A binder for this site on the DUF86 domain-containing protein of Desulfuribacillus alkaliarsenatis faced a mixed chemical problem. The surface was mostly helical, with hydrophobic side chains scattered among charged and polar ones. Burying the former is generally favorable, but covering the latter strips away water that new partners must replace.

The target sequence was: MLTKKIADLQKNILLLEQIKAEISIDNLHEDEVKYWAIERGLQLSVEIVIDIANILISANDWETPDTYRETLLKLGEKEIVPKAFAEKISGMAHFRNILVHDYLEMDENILKEVLTVGIADIVKYIDYVNRYLKS

The starting binder, a 120-residue nanobody, was: QVQLQESGGGLVQAGGSLRLSCAASGSISRIYNMGWYRQAPGKEREFVAGIFNDGNTNYADSVKGRFTISRDNDTVYLQMNSLKPEDTAVYYCAALASTKDDPESADMYWGQGTQVTVSS

The predicted pose of the binder on its target:
Amino acid sequence: MLTKKIADLQKNILLLEQIKAEISIDNLHEDEVKYWAIERGLQLSVEIVIDIANILISANDWETPDTYRETLLKLGEKEIVPKAFAEKISGMAHFRNILVHDYLEMDENILKEVLTVGIADIVKYIDYVNRYLKS
Amino acid sequence: QVQLQESGGGLVQAGGSLRLSCAASGSISRIYNMGWYRQAPGKEREFVAGIFNDGNTNYADSVKGRFTISRDNDTVYLQMNSLKPEDTAVYYCAALASTKDDPESADMYWGQGTQVTVSS
């Protein structure tokens, strides 16, 4: 159910906002539990973003793209979100793959950027989806 | 610039109630969510309650069933019932918002905090 997915994403965002307020950005590894919570929270948030996109694509009987990146770009193509925004968030697929498959390639600067800019983008995504659902 | 101003804190006996208010003002393009956090002496700031534009709310387990968050335009409220001494903290209002100067970016804005003290 799309409503449940949006609520789950919002709960994850609030948790990430709490952790962001609690951490020292220059000492991310000083608290490994919070570091792991950041990584898992971001991974889960991106997966829910994709789940929402797939639900919207399926609800419109459009063909499901082969990749997460193409799935997000399709939301721009179909004007659920602005095209420029879809391009911006399409990089979430690459970031999620790093989190799931290759922890050794995780750059603290990438994580810092996603924790600051990425949270705002996820909230904007929810806002665009909600506007679409009300139209 | 976005400013958040809390009010409604004070001293209350255990079991009592308080209602916090927070008004957002300034060059606001959009508020995406608003919420309340708190910080007790010697502890880290912790999430209390949040509300999104679609009306969805979320609460920390420690306050669920006792606190209610609500929002009217750019003002957020926290109704705090059945207060306990462990609720004693400085309560901060927070908002994720964009400004008219930069409507494409959103940042977290924080109030100065309001003291809530719950006596035994």
């Amino acid at each position: 159910m799309l409503t449940k997915k949006i609520a789950d994403l919002q709960k994850n965002i609030l948790l990430l906002e709490q952790i962001k307020a609690e951490i020292s950005i220059d000492n991310l590894h000083e608290d490994e539990v919070k570091y792991w919570a950041i990584e898992r929270g971001l991974q889960l948030s991106v997966e829910i973003v994709i789940d929402i996109a797939n639900i919207l694509i399926s609800a419109n009987d459009w063909e499901t793209p082969d990749t997460y990146r193409e799935t997000l770009l399709k939301l721009g193509e179909k004007e659920i979100v602005p095209k420029a925004f879809a391009e911006k968030i399409s990089g979430m697929a690459h970031f999620r793959n790093i989190l799931v498959h290759d922890y050794l390639e995780m750059d603290e600067n990438i994580l810092k950027e996603v924790l600051t800019v990425g949270i705002a983008d996820i909230v904007k995504y929810i806002d665009y989806v909600n506007r679409y659902l009300k139209s | 610039q976005v400013q958040l101003q809390e009010s409604g804190g004070g001293l209350v006996q255990a079991g009592g109630s308080l209602r916090l208010s927070c008004a957002a003002s300034g060059s606001i393009s959009r508020i995406y969510n608003m919420g309340w956090y708190r910080q007790a002496p010697g502890k880290e700031r912790e999430f209390v309650a949040g509300i999104f534009n679609d009306g969805n709310t979320n609460y920390a387990d420690s306050v669920k069933g006792r606190f209610t968050i609500s929002r009217d335009n750019d003002t957020v409220y926290l109704q705090m019932n059945s207060l306990k001494p462990e609720d004693t903290a400085v309560y901060y209002c927070a908002a994720l918002a964009s400004t008219k100067d930069d409507p494409e970016s959103a940042d977290m804005y924080w109030g100065q905090g309001t003291q809530v003290t719950v006596s035994s």

All structures and binding outcomes came from computed models of the complex, not from measurement. Residues were numbered sequentially along each chain, without an antibody numbering scheme. Each design made one swap in the template, meaning the best design up to that point.

Carrying F52W in CDR2, the complex was predicted to be far less stable than the starting one. The binder's F52 had rested against target Q10, I13 and L14, but the variant could not be placed reliably. The larger ring may have been hard to accommodate in this template, though no contacts were available to show it. The swap was dropped.

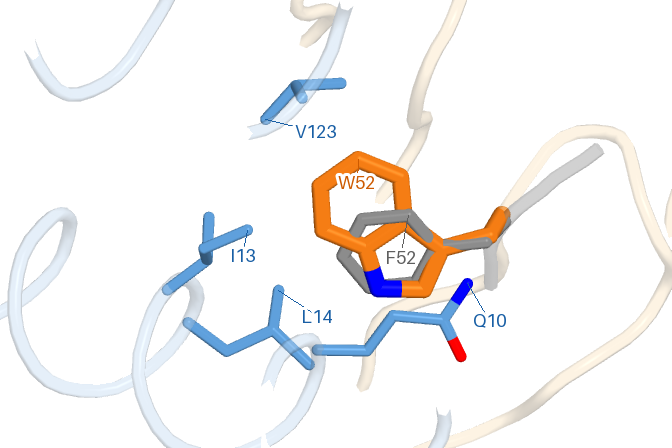
F52W is overlaid on the template's pose near target Q10, I13 and L14, with the old side chain gray, the new one orange and target residues blue. Only one of the repeated predictions is pictured each time, with dashes for its possible hydrogen bonds; the text goes by what most predictions agree on, which may be fewer bonds.

With D54F included in CDR2, the binder was expected to underperform the template. Aspartate had hydrogen-bonded to target Q10 and N130, whereas phenylalanine lay against target N130, R131 and K134. Binder N53 gained a hydrogen bond to target D127, and binder F52 lost touch with target I13. The new packing probably failed to repay the lost bonds, and D54 stayed.

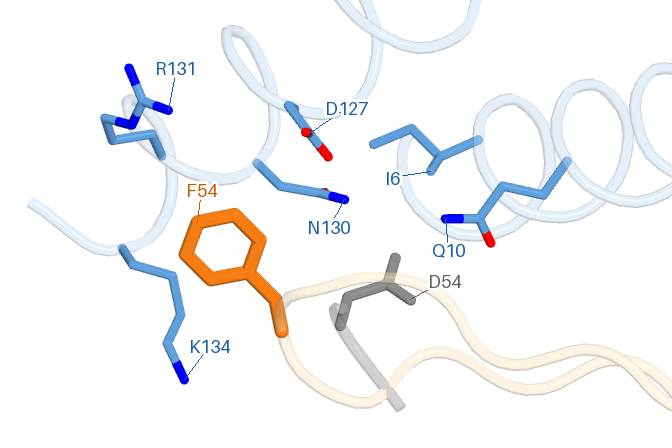
D54F is shown with target Q10, N130, R131 and K134.

When A106V went into CDR3, predicted affinity rose. Alanine had touched only target A120, while valine also reached target K124, plausibly filling spare room with its two extra methyl groups. Elsewhere, binder R30 and N53 gained contacts with target D127, as did binder D54 with target N130. Binder N33 lost its hydrogen bond to target E17, and binder F52 its contact with target I13. This design became the template.

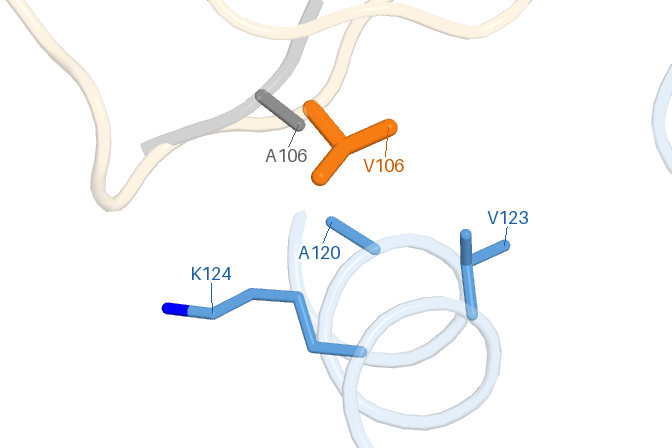
A106V is shown with target A120, V123 and K124.

The M108R variant, altered in CDR3, was modelled as binding less strongly than the template. Methionine had leaned on target E17, and arginine kept that contact while adding a salt bridge. Binder L96 lost its own contact with that glutamate, although binder F47 and N58 gained packing. A salt bridge does not always repay the cost of removing water from two charges, which may explain the result. M108 was retained.

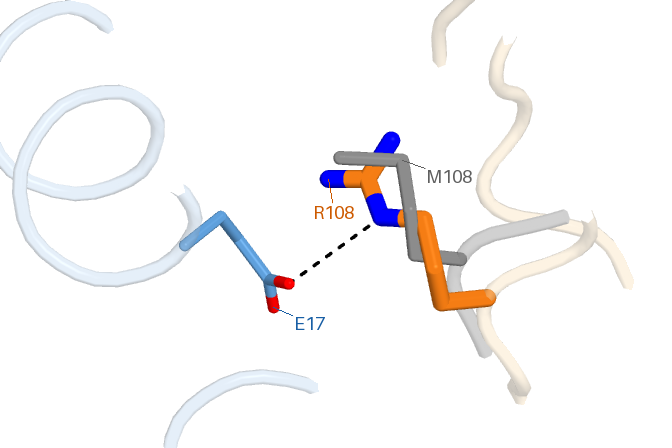
M108R is shown beside target E17.

The call for F52V was that predicted binding fell sharply. In this template, phenylalanine had covered target Q10 and L14, and with valine no dependable arrangement of the complex emerged. A short, branched side chain probably could not span the patch as a ring did. The template was unchanged.

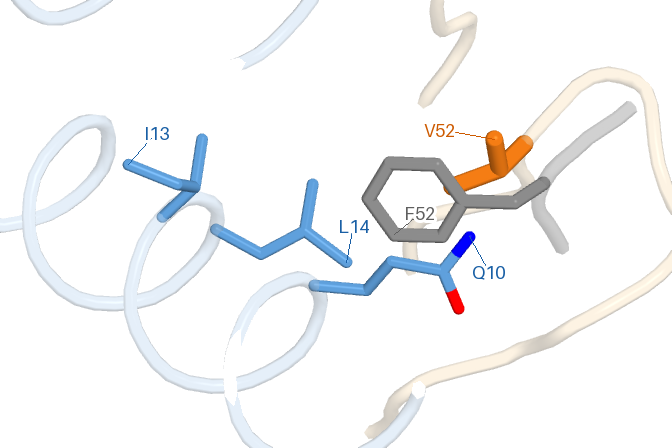
F52V is shown with target Q10, I13 and L14.

Carrying R30A in CDR1, the modelled complex appeared less stable than the template's. Arginine had packed against target D127 and formed a salt bridge with it, despite lying near the positive target R131. Alanine made no lasting contact, and binder Y32 came away from target K124. The pairing seemed to be worth more than relief from the nearby like charge, so R30 stayed.

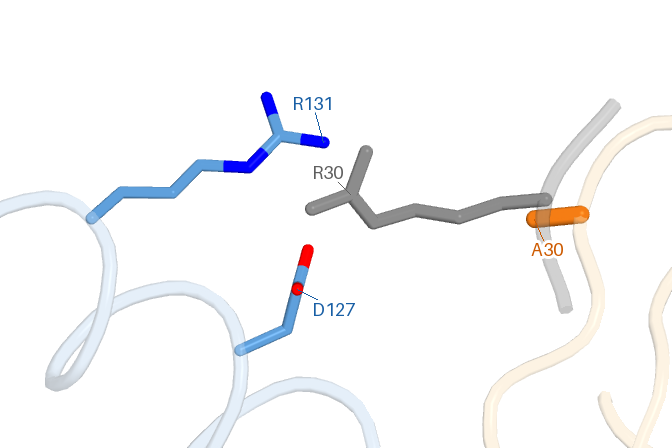
R30A is shown with target D127 and R131.

As long as V106I was present, the binder was predicted to trail the template. Isoleucine kept valine's contacts with target A120 and K124 and added target V123. However, binder Y32 lost its packing against target K124, and binder D54 its packing against target N130. One extra carbon may have nudged the rest of the interface out of fit. Valine was kept.

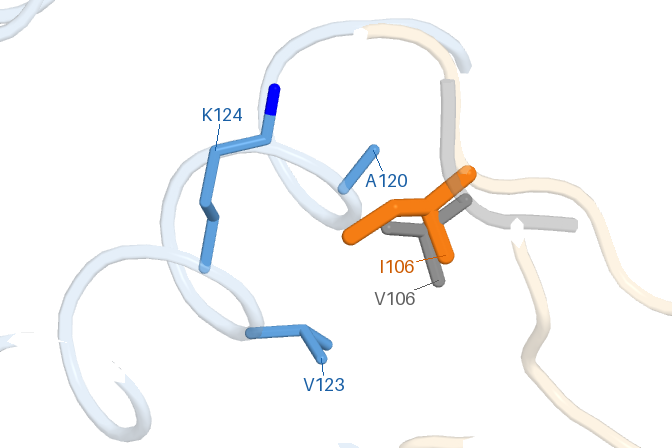
V106I is shown with target A120, V123 and K124.

When V106Y was put into the binder, computed affinity fell steeply. Valine had nestled against target A120 and K124, but the tyrosine variant had no trustworthy placement. Together with the alanine and isoleucine results, this suggested a space that suited valine and could not take a large ring. The swap was discarded.

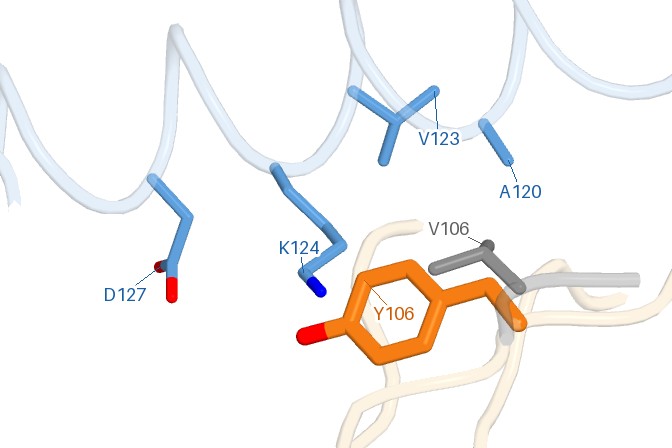
V106Y is overlaid on the template's pose near target A120, V123, K124 and D127.

The Y32H variant, altered in CDR1, was predicted to bind far less strongly than the template. Tyrosine had stretched across target V123, K124 and D127, while histidine left the binder's position uncertain. The smaller, more polar ring presumably could not supply the same broad contact. Y32 remained.

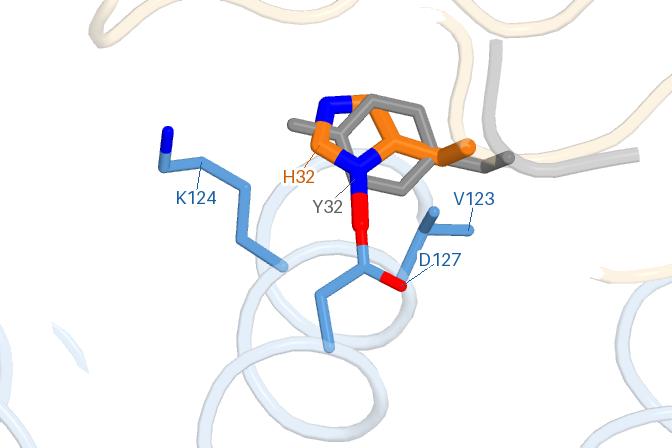
Y32H is shown with target V123, K124 and D127.

For D54T, the computed verdict was a large drop in binding. Threonine preserved aspartate's hydrogen bond to target Q10 and still touched target N130, but no longer hydrogen-bonded to it. Binder R30 also lost packing against target D127. The missing bond probably mattered, although the contacts did not explain a larger setback than with phenylalanine, which had lost both bonds. The template kept D54.

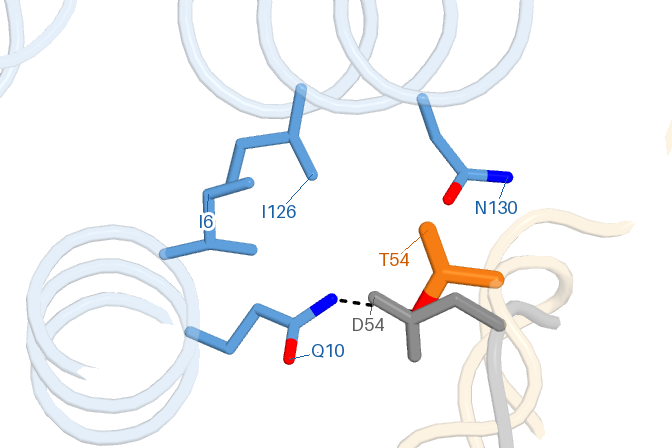
D54T is shown with target I6, Q10, I126 and N130.

Carrying F52W on the template that contained V106, the complex was predicted to be more stable. Phenylalanine had reached target Q10 and L14, and tryptophan's wider face covered target I13 as well, though binder R30 lost packing against target D127. The same swap had fared far worse in the starting binder, which differed only at position 106. One possible reading was that A106V, which cost F52 its contact with target I13, had opened room for a larger ring. This design became the template, with both swaps carried forward.

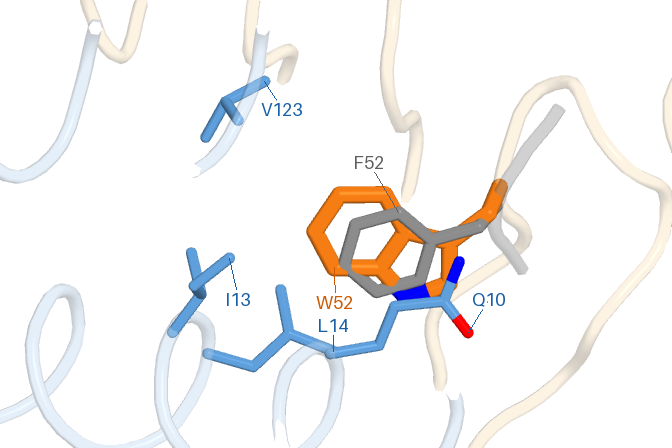
F52W is shown with target Q10, I13, L14 and V123.

With N33M included in CDR1, the binder was expected to outbind the template. Asparagine, whose hydrogen bond to target E17 had disappeared earlier, only grazed target L14. Methionine settled against that leucine, with no other contact changes. A flexible, nonpolar side chain likely suited this hydrophobic neighbor better than an underused amide did. N33M joined the template.

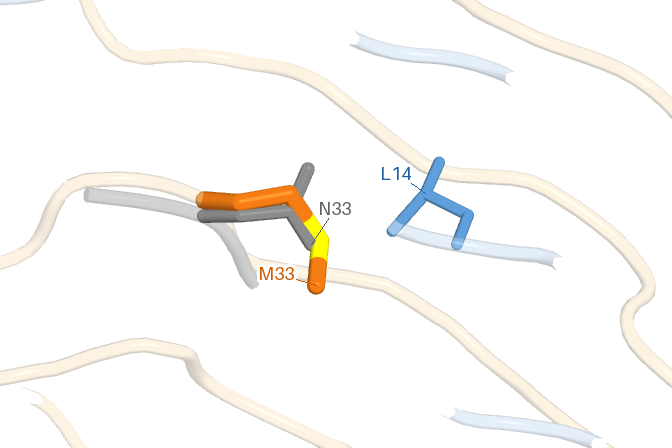
N33M is shown beside target L14.

When D54E went into the binder, predicted affinity held about level. Like aspartate, glutamate hydrogen-bonded to target Q10 and N130 and packed against the latter. Binder E44 also ceased to lie near the like-charged target D31, with no evident benefit. A carboxylate on either length of side chain seemed adequate, and the template stayed as it was.

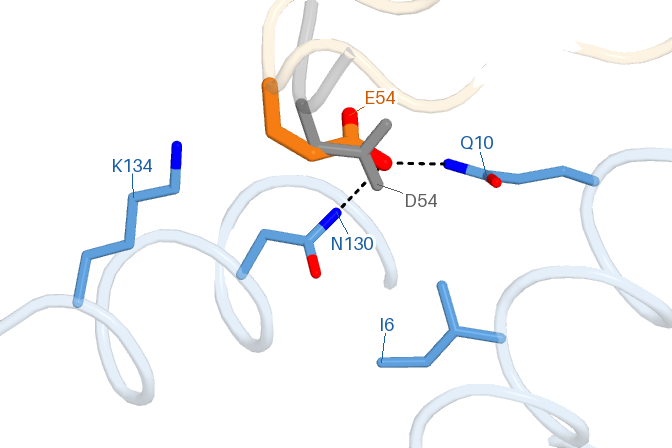
D54E is shown with target I6, Q10, N130 and K134.

The Y32D variant was computed to bind less strongly than the template. Of tyrosine's contacts with target V123, K124 and D127, aspartate kept only the first. Binder N53 lost its hydrogen bond to target D127, and binder V106 parted from target V123 and K124, while binder N58 gained contacts with target A7 and K11. As with histidine, losing the broad ring was a likely cause, perhaps compounded here by a negative charge near target D127. The swap was not kept.

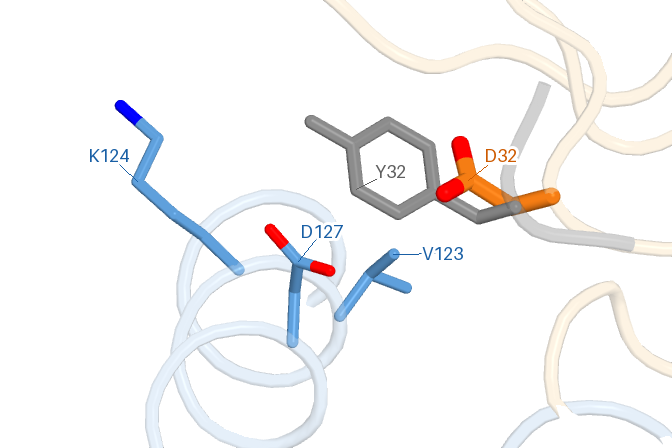
Y32D is shown with target V123, K124 and D127.

The call for E104K in CDR3 was that predicted binding went far down. Glutamate had held target K124 through a salt bridge and a backbone hydrogen bond, and the lysine variant found no convincing fit. Reversing the charge probably turned attraction into repulsion. E104 was retained.

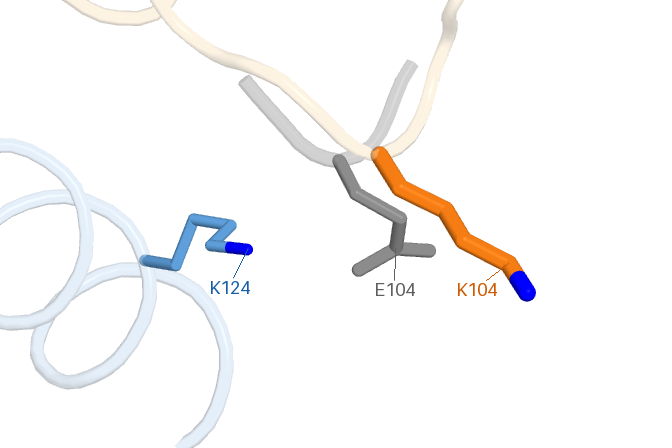
E104K is overlaid on the template's pose beside target K124.

The best design overall combined A106V, F52W and N33M. Its interface was modelled with confidence, and it was predicted to bind far better than the starting nanobody.

Its sequence was: QVQLQESGGGLVQAGGSLRLSCAASGSISRIYMMGWYRQAPGKEREFVAGIWNDGNTNYADSVKGRFTISRDNDTVYLQMNSLKPEDTAVYYCAALASTKDDPESVDMYWGQGTQVTVSS

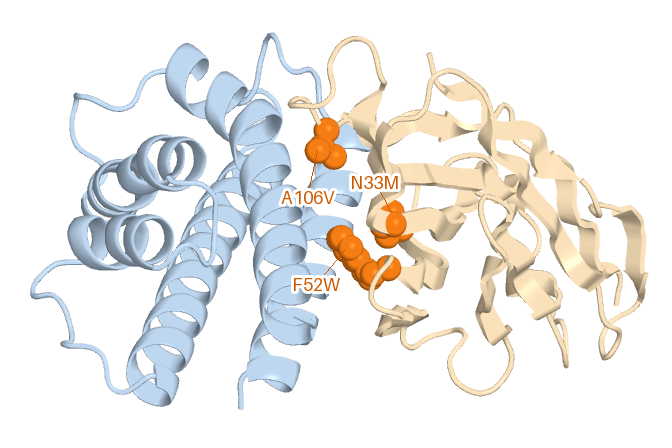
The whole final complex is shown with the target pale blue, the binder pale orange and the changed side chains M33, W52 and V106 as orange spheres.

The predictions favored closely fitted packing on two patches of the target. Around target Q10, I13 and L14, they preferred a large aromatic ring at binder position 52 and a nonpolar methionine at 33, with tryptophan helping only once V106 was present. Around target A120, V123 and K124, they preferred a compact valine at binder position 106 and a broad tyrosine at 32.

They also favored matched polar partners: binder R30 for target D127, binder E104 for target K124, and aspartate or glutamate at binder position 54 for target Q10 and N130. They argued against shrinking the binder's rings at 32 and 52, going beyond valine's size at 106, removing or reversing those charges, and trading binder M108 for arginine, even to gain a salt bridge.